# Refining a minibinder against a Hyphomicrobium response regulatory protein

The target was a response regulatory domain-containing protein from Hyphomicrobium.

Target sequence: MFDGNRATVLVVDDEIFVRMDLVDALAAAGYTTREAGCAAEAIEVLEQQADIAVLFTDIQMPGSMDGLALAHYVREMWPPIAIVISSGNCSPAVDDLPSGAQFLAKPYSREDFSRTLELVESRIATC

Starting binder: SPIKIIKKMKVKYKGENWIAGLVDDNRLLLVRGDRVLLALKDYKEPIEIMSESLIERIKKEIEKQ

Predicted structure:
Amino acid sequence: MFDGNRATVLVVDDEIFVRMDLVDALAAAGYTTREAGCAAEAIEVLEQQADIAVLFTDIQMPGSMDGLALAHYVREMWPPIAIVISSGNCSPAVDDLPSGAQFLAKPYSREDFSRTLELVESRIATC
Amino acid sequence: SPIKIIKKMKVKYKGENWIAGLVDDNRLLLVRGDRVLLALKDYKEPIEIMSESLIERIKKEIEKQ
């Protein structure tokens, strides 16, 4: 039984159903979540909140910056933040992902989701 | 925000009977038992909803139609 707060995860996805589903799954796993519907909103949250340890972003989002661009920006501006990139419609080349990012293709199983979180946790715990 | 279903219909998907709820031009929800799939216009494969609470909310909204 865990009894402490886990890391804070910023969930970025323009699709409300997917974002709600992911937030609920993370909360059930004991994470605190913050949300953004686009990259610009995500950056505002990151600039205002120092407690974010994980970025969990969809790759394709409307606006001037997509999720892949956001992930690269976060890697540069907040190096300690662990990055998970998710996509249901495209498979980026591994070389196009920011350093150390985890990729999670939709649809993913509960097991794939849990495994990805374990990898993210191990990176954070080395601090 | 409340989930709004515009239209309900029966559909066959991968050989099975599903109840479809049209949300808008881009979104279709498919329900079969306790399974809910989100079909998005730009996605080749529907996304399965994991959250039990969201599944129950969607089922209730489709039943209202």

All structures and binding effects described here were predicted by computation rather than measured at the bench.

## 1. L40I

The replacement L40I was predicted to be harmless. On the binder's fourth strand, isoleucine rested against the target's E15 just as leucine had, in keeping with their similar size and nonpolar character. A few contacts elsewhere slipped at no clear cost, and the starting design remained the current lead.

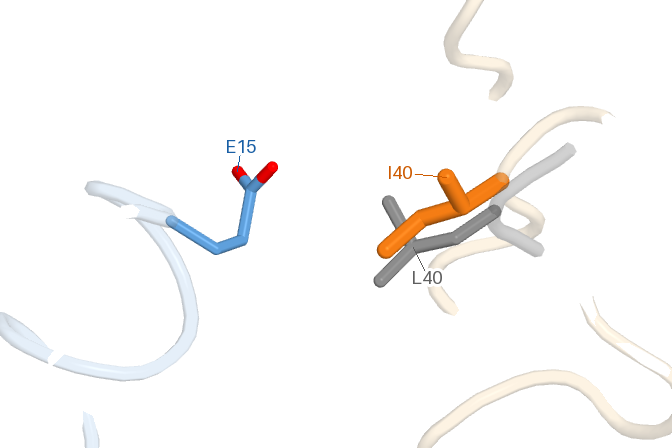
L40I beside target E15, with the old side chain in gray, the new one in orange and target residues in blue. Here and below, any dashes link polar atoms that lie close in one sampled model; only those that persist from model to model count as bonds in the text.

## 2. L38D and M50Q

With L38D and M50Q, the variant scored far below the current lead and had no reliable docked position. L38, on the fourth strand, had leaned on target E15 and F17, while loop residue M50 had lain against target D21 and Y108. Aspartate could repel E15, and glutamine offers less nonpolar surface than methionine, but their effects could not be separated.

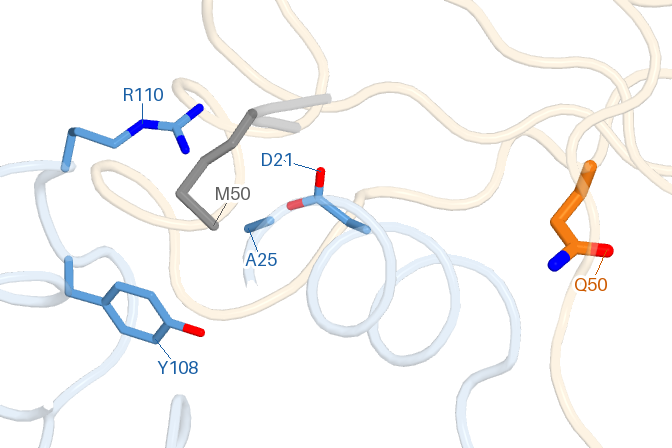
M50Q laid onto the earlier pose, with target D21, A25, Y108 and R110.

## 3. R57Y

R57Y gave a poorer predicted binder. In the binder's helix, R57 had only grazed target M20, and tyrosine found no lasting contact. So small a change at the interface did not explain the result, though losing a positive charge near an acidic target may have mattered.

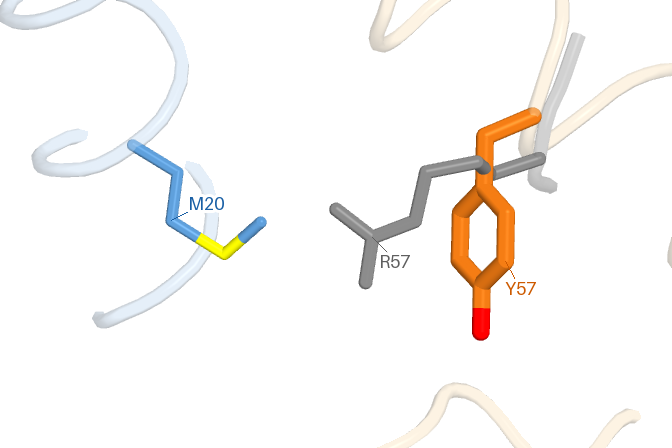
R57Y near target M20.

## 4. I47D

The loop replacement I47D was predicted to be very harmful. Isoleucine had rested on target K106; aspartate formed a salt bridge with that lysine and also touched target V18. Several other contacts loosened, including binder I58 against target F17. The ion pair probably could not repay the cost of stripping water from a charge next to a nonpolar valine.

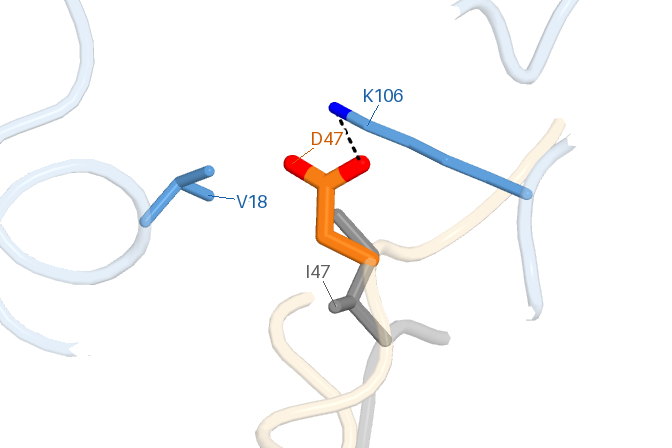
I47D with target V18 and K106.

## 5. I58T

The I58T variant scored below the current lead. From the binder's helix, I58 had been among the nonpolar side chains gathered around target F17. The smaller, more polar threonine made no consistent contact, suggesting that the aromatic ring was better served by a longer hydrocarbon neighbour.

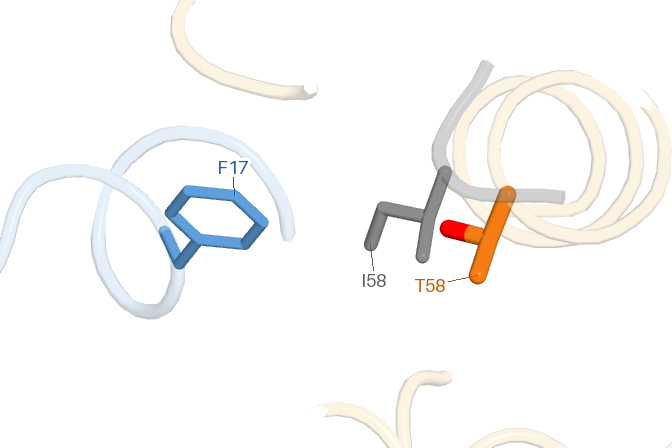
I58T beside target F17.

## 6. Y43K and M50L

Together, the loop replacements Y43K and M50L were predicted to be harmful. Y43 had lain across target G88 and N89, whereas lysine did not settle on the target. L50 kept the backbone hydrogen bonds to target D21 and R110 and the contact with Y108, but stopped packing against D21. Either loss could have contributed.

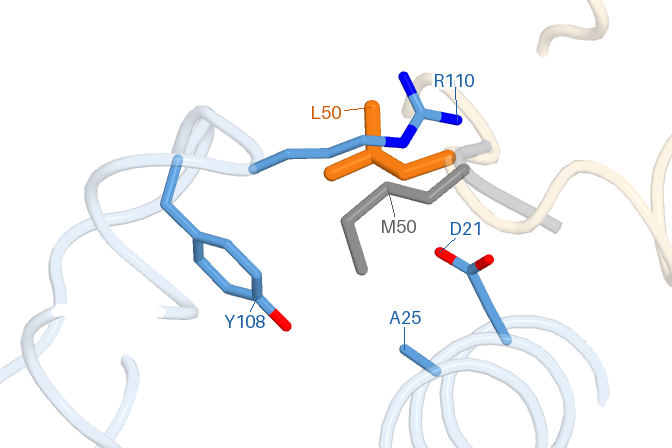
M50L with target D21, A25, Y108 and R110.

## 7. R27K

R27K scored level with the current lead and was not carried forward. On the third strand, lysine reproduced arginine's salt bridge to target E15 and its packing against E15 and F17. Both residues carry a positive charge on a long, flexible chain, which apparently sufficed here.

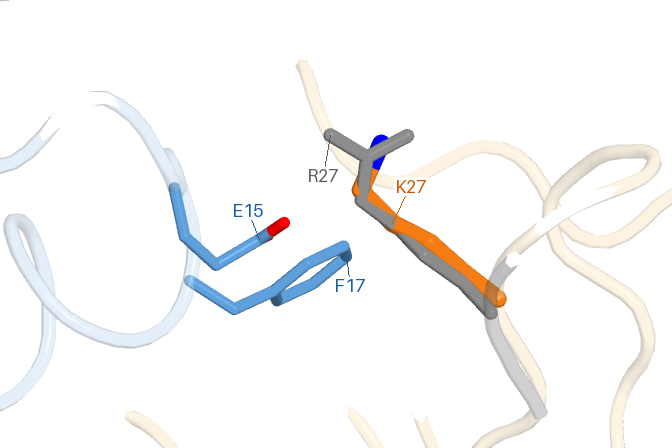
R27K with target E15 and F17.

## 8. S51Q

S51Q made a much poorer predicted binder, with no dependable pose. Just before the binder's helix, S51 had hydrogen-bonded to target D24 and, through the backbone, to target D21. Glutamine can also donate hydrogen bonds, but it was probably too long to fit so close to the two aspartates.

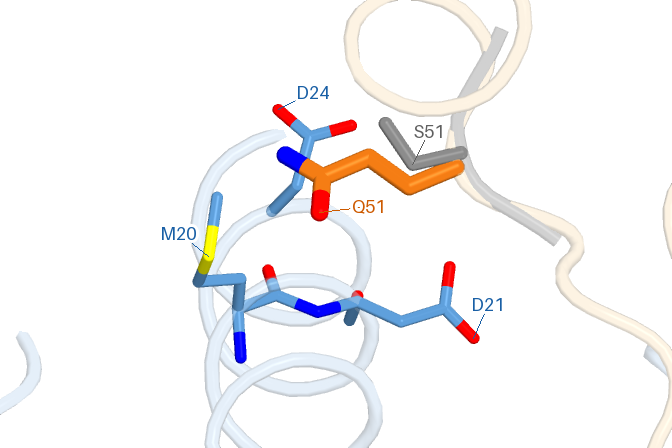
S51Q laid onto the earlier pose, with target M20, D21 and D24.

## 9. K44E and L54A

Combining K44E and L54A put the variant's score below the current lead's. Loop residue K44 had merely brushed target N89, and glutamate made no stable contact. In the helix, L54 had fitted against target M20 and D21, which alanine could hardly reach. That lost packing was a plausible cause, although the charge reversal could also have hurt.

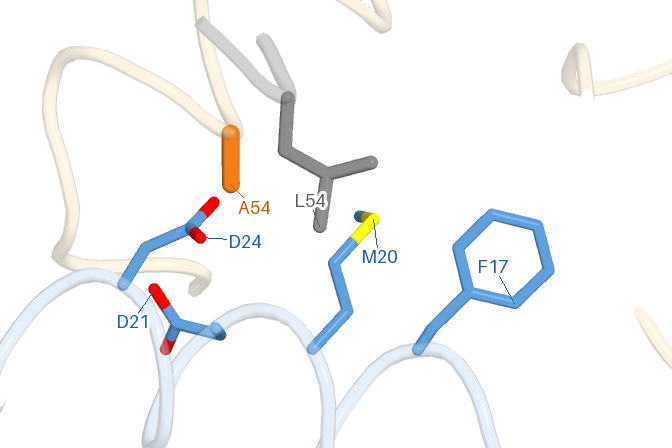
L54A with target F17, M20, D21 and D24.

## 10. L22K and S53R

The variant carrying L22K and S53R was a better predicted binder and became the current lead. Position 22, on the second strand, had no regular target contact before or after, and helix position 53 only skimmed target D24 as either residue. The contacts therefore offered little explanation. Added positive charge may have complemented the acidic target, but neither replacement could be credited alone.

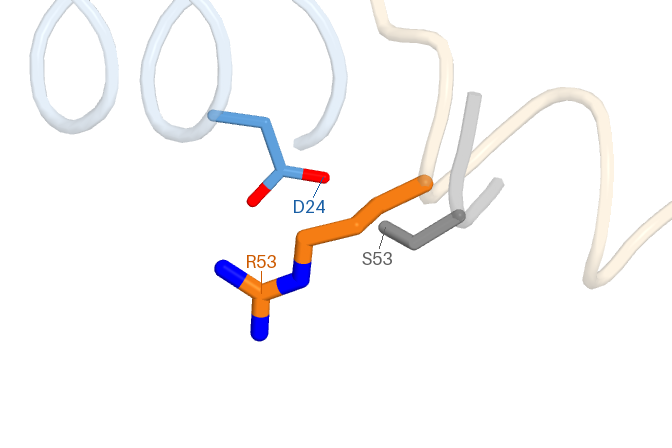
S53R near target D24.

## 11. L40H and L54R

Pairing L40H with L54R was predicted to be severely harmful, and the binder's placement became uncertain. The leucines had rested on target E15 and on target M20 and D21, respectively. Arginine might seem a natural partner for D21, but it also put a bulky, charged side chain where leucine had fitted against methionine. The histidine's share of the damage was unknown.

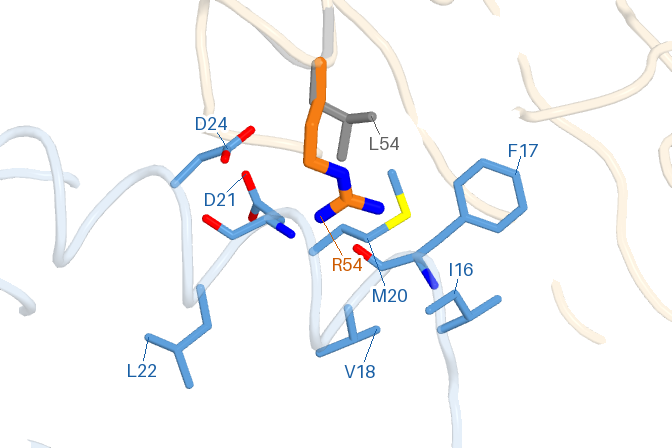
L54R laid onto the earlier pose, with target residues including F17, M20, D21 and D24.

## 12. L40Q

L40Q was predicted to be about neutral, so the current lead stood. Glutamine made only glancing contact with target E15, and binder R27 stopped packing against target E15 and F17. As with L40I, such losses mattered little, suggesting that position 40 did not require a nonpolar side chain.

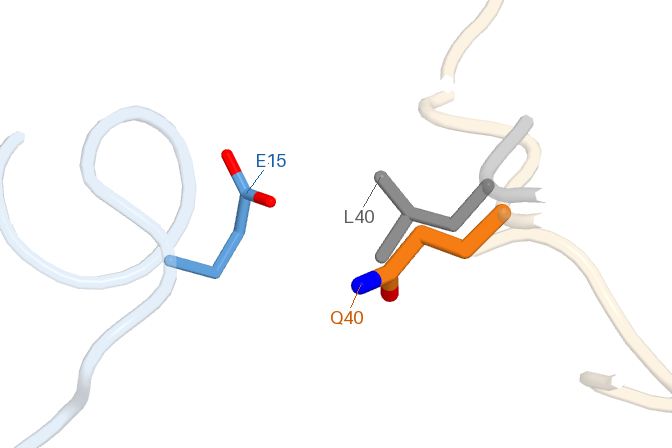
L40Q beside target E15.

## 13. L29F

L29F scored above the current lead and took its place. On the third strand, phenylalanine met target F17 as leucine had, and its broad ring plausibly made a better partner for another aromatic. Binder L38 lost its own contact with F17, while binder P2 and I47 reached target M20 and K106, respectively.

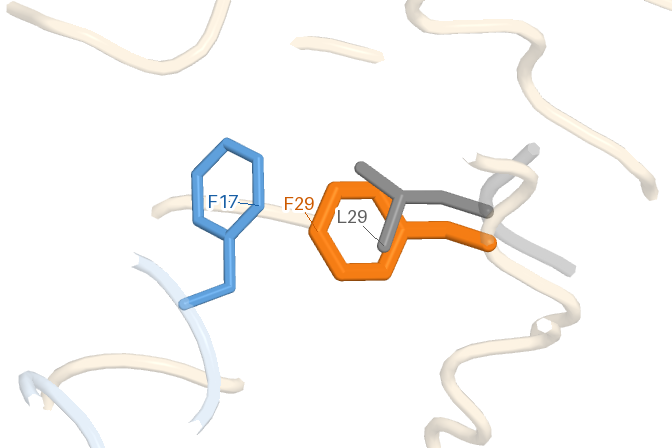
L29F beside target F17.

## 14. M50W

M50W was predicted to be helpful and was carried into the current lead. By this stage, methionine had been touching target D21, A25, Y108, R110 and F113. Tryptophan kept the last four and added S109, retaining the backbone hydrogen bond to D21 but not the one to R110. Its large, flat ring probably covered this partly aromatic patch more fully.

Nearby, binder Y43 reached target K106, and binder K44 gained a backbone hydrogen bond with target G88 and packing against N89. These adjustments may have shared in the benefit.

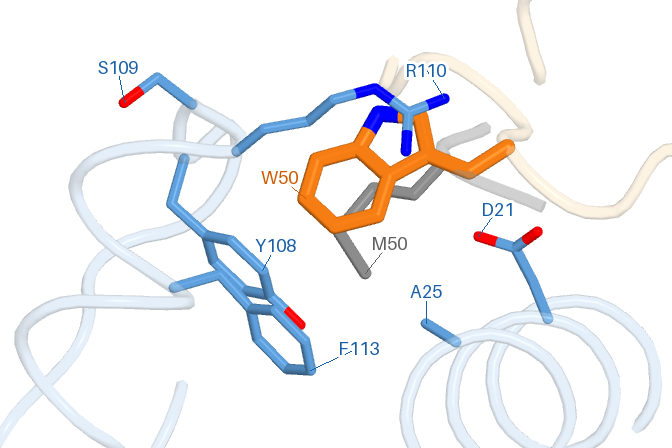
M50W with target D21, A25, Y108, S109, R110 and F113.

## 15. L40W

The L40W variant was a poorer predicted binder. Tryptophan kept leucine's contact with target E15 and extended to V18, while binder V23 and L38 regained target F17. However, binder D42 lost its backbone hydrogen bond to target N89, and binder R27 lost packing. Since isoleucine and glutamine had been tolerated here despite that same R27 loss, the ring's bulk may have displaced the neighbouring loop.

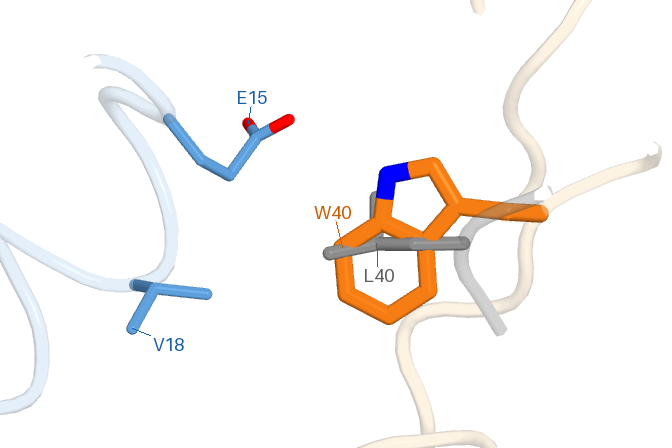
L40W with target E15 and V18.

## 16. S51Y

With S51Y, the score fell far below the current lead's. The binder docked differently, and tyrosine had no persistent target contact in place of serine's hydrogen bonds to target D21 and D24. The original arrangement probably had no room for a ring.

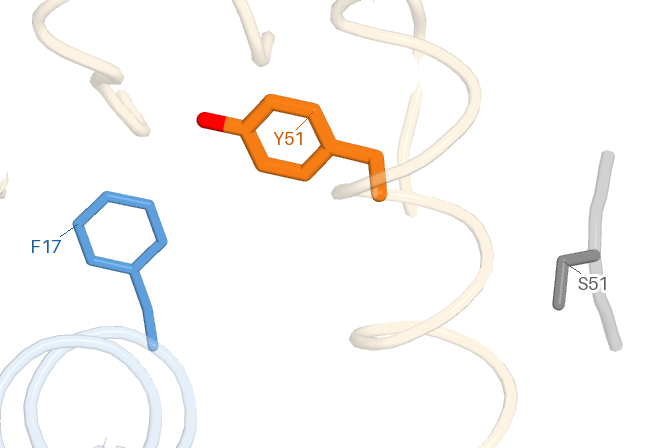
S51Y with target F17, the old binder laid onto the new pose.

## 17. S51R

S51R was predicted to be highly harmful, leaving no trustworthy pose. Arginine's charge should in principle have suited target D21 and D24, serine's hydrogen-bond partners. Yet it fared like glutamine and tyrosine, and their shared bulk pointed to a tight space that needed a small residue.

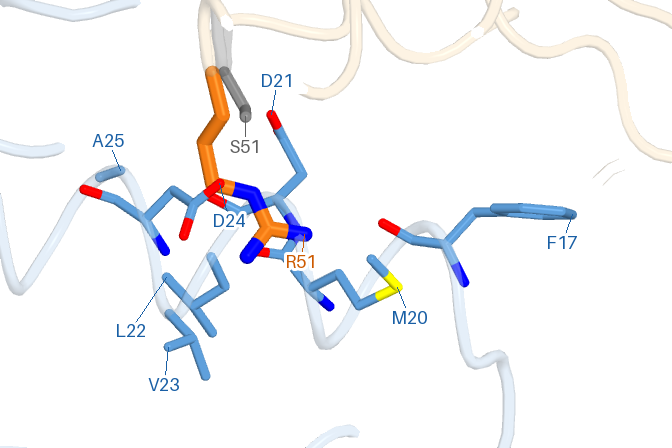
S51R laid onto the earlier pose, with target residues including M20, D21, D24 and A25.

## 18. Y43A

Y43A scored below the current lead. Tyrosine had packed against target G88 and K106 and hydrogen-bonded to K106, whereas alanine only grazed N89. Binder K44 also lost its backbone bond to G88, and binder I47 left target V18 and P107. The ring seemed to brace this whole loop, consistent with the earlier variant containing Y43K.

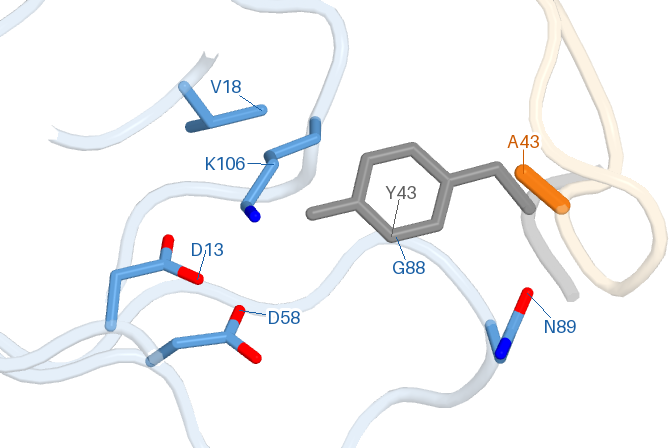
Y43A with target residues including V18, G88, N89 and K106.

## 19. D42E

D42E made no clear difference to predicted binding and was not kept. Both loop residues formed a backbone hydrogen bond to target N89, so lengthening the side chain while keeping its charge presumably disturbed little.

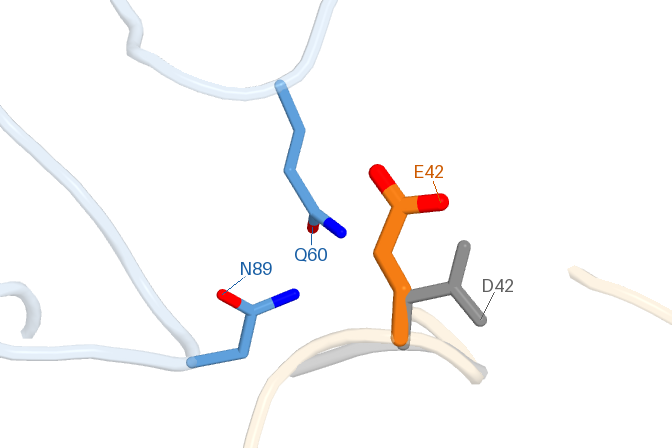
D42E with target Q60 and N89.

## What the predictions favor

The best design carried L22K, L29F, M50W and S53R. It scored far above the start, and its interface was modelled with confidence.

Final binder: SPIKIIKKMKVKYKGENWIAGKVDDNRLFLVRGDRVLLALKDYKEPIEIWSERLIERIKKEIEKQ

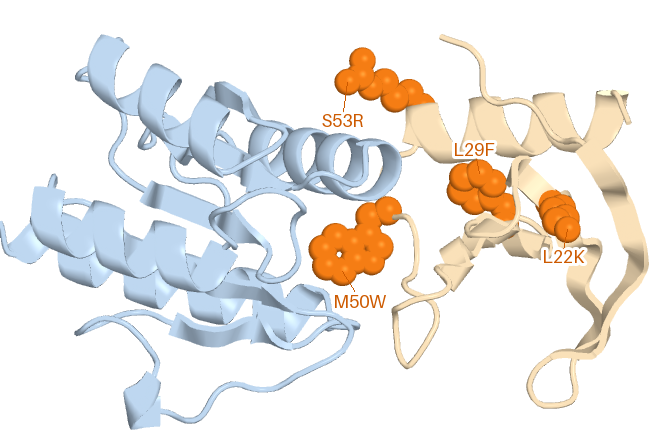
The final complex, with the target in pale blue, the binder in pale orange and the side chains that differ from the start as orange spheres.

The predictions favored aromatic side chains at three binder positions: phenylalanine at 29 against target F17, tryptophan at 50 over target A25, Y108 and F113, and tyrosine at 43 beside target G88 and K106. Nonpolar residues were preferred at 47 and 58, and probably at 38 and 54, though those two were changed only in pairs.

Around target D21 and D24, the models favored a small serine at binder position 51 and its close hydrogen bonds. Added positive charge may have helped at 22 or 53, and binder R53 formed a salt bridge with target D24 in the final model. Arginine at 57 was worth keeping, while either arginine or lysine at 27 suited target E15. Position 40 accepted medium-sized residues, and 42 took either acidic one.

The predictions argued against bulk at 51, tryptophan at 40, trimming Y43, and trading I47 for an acid. On this target, a nearby opposite charge was not reason enough to give up a side chain that already fitted.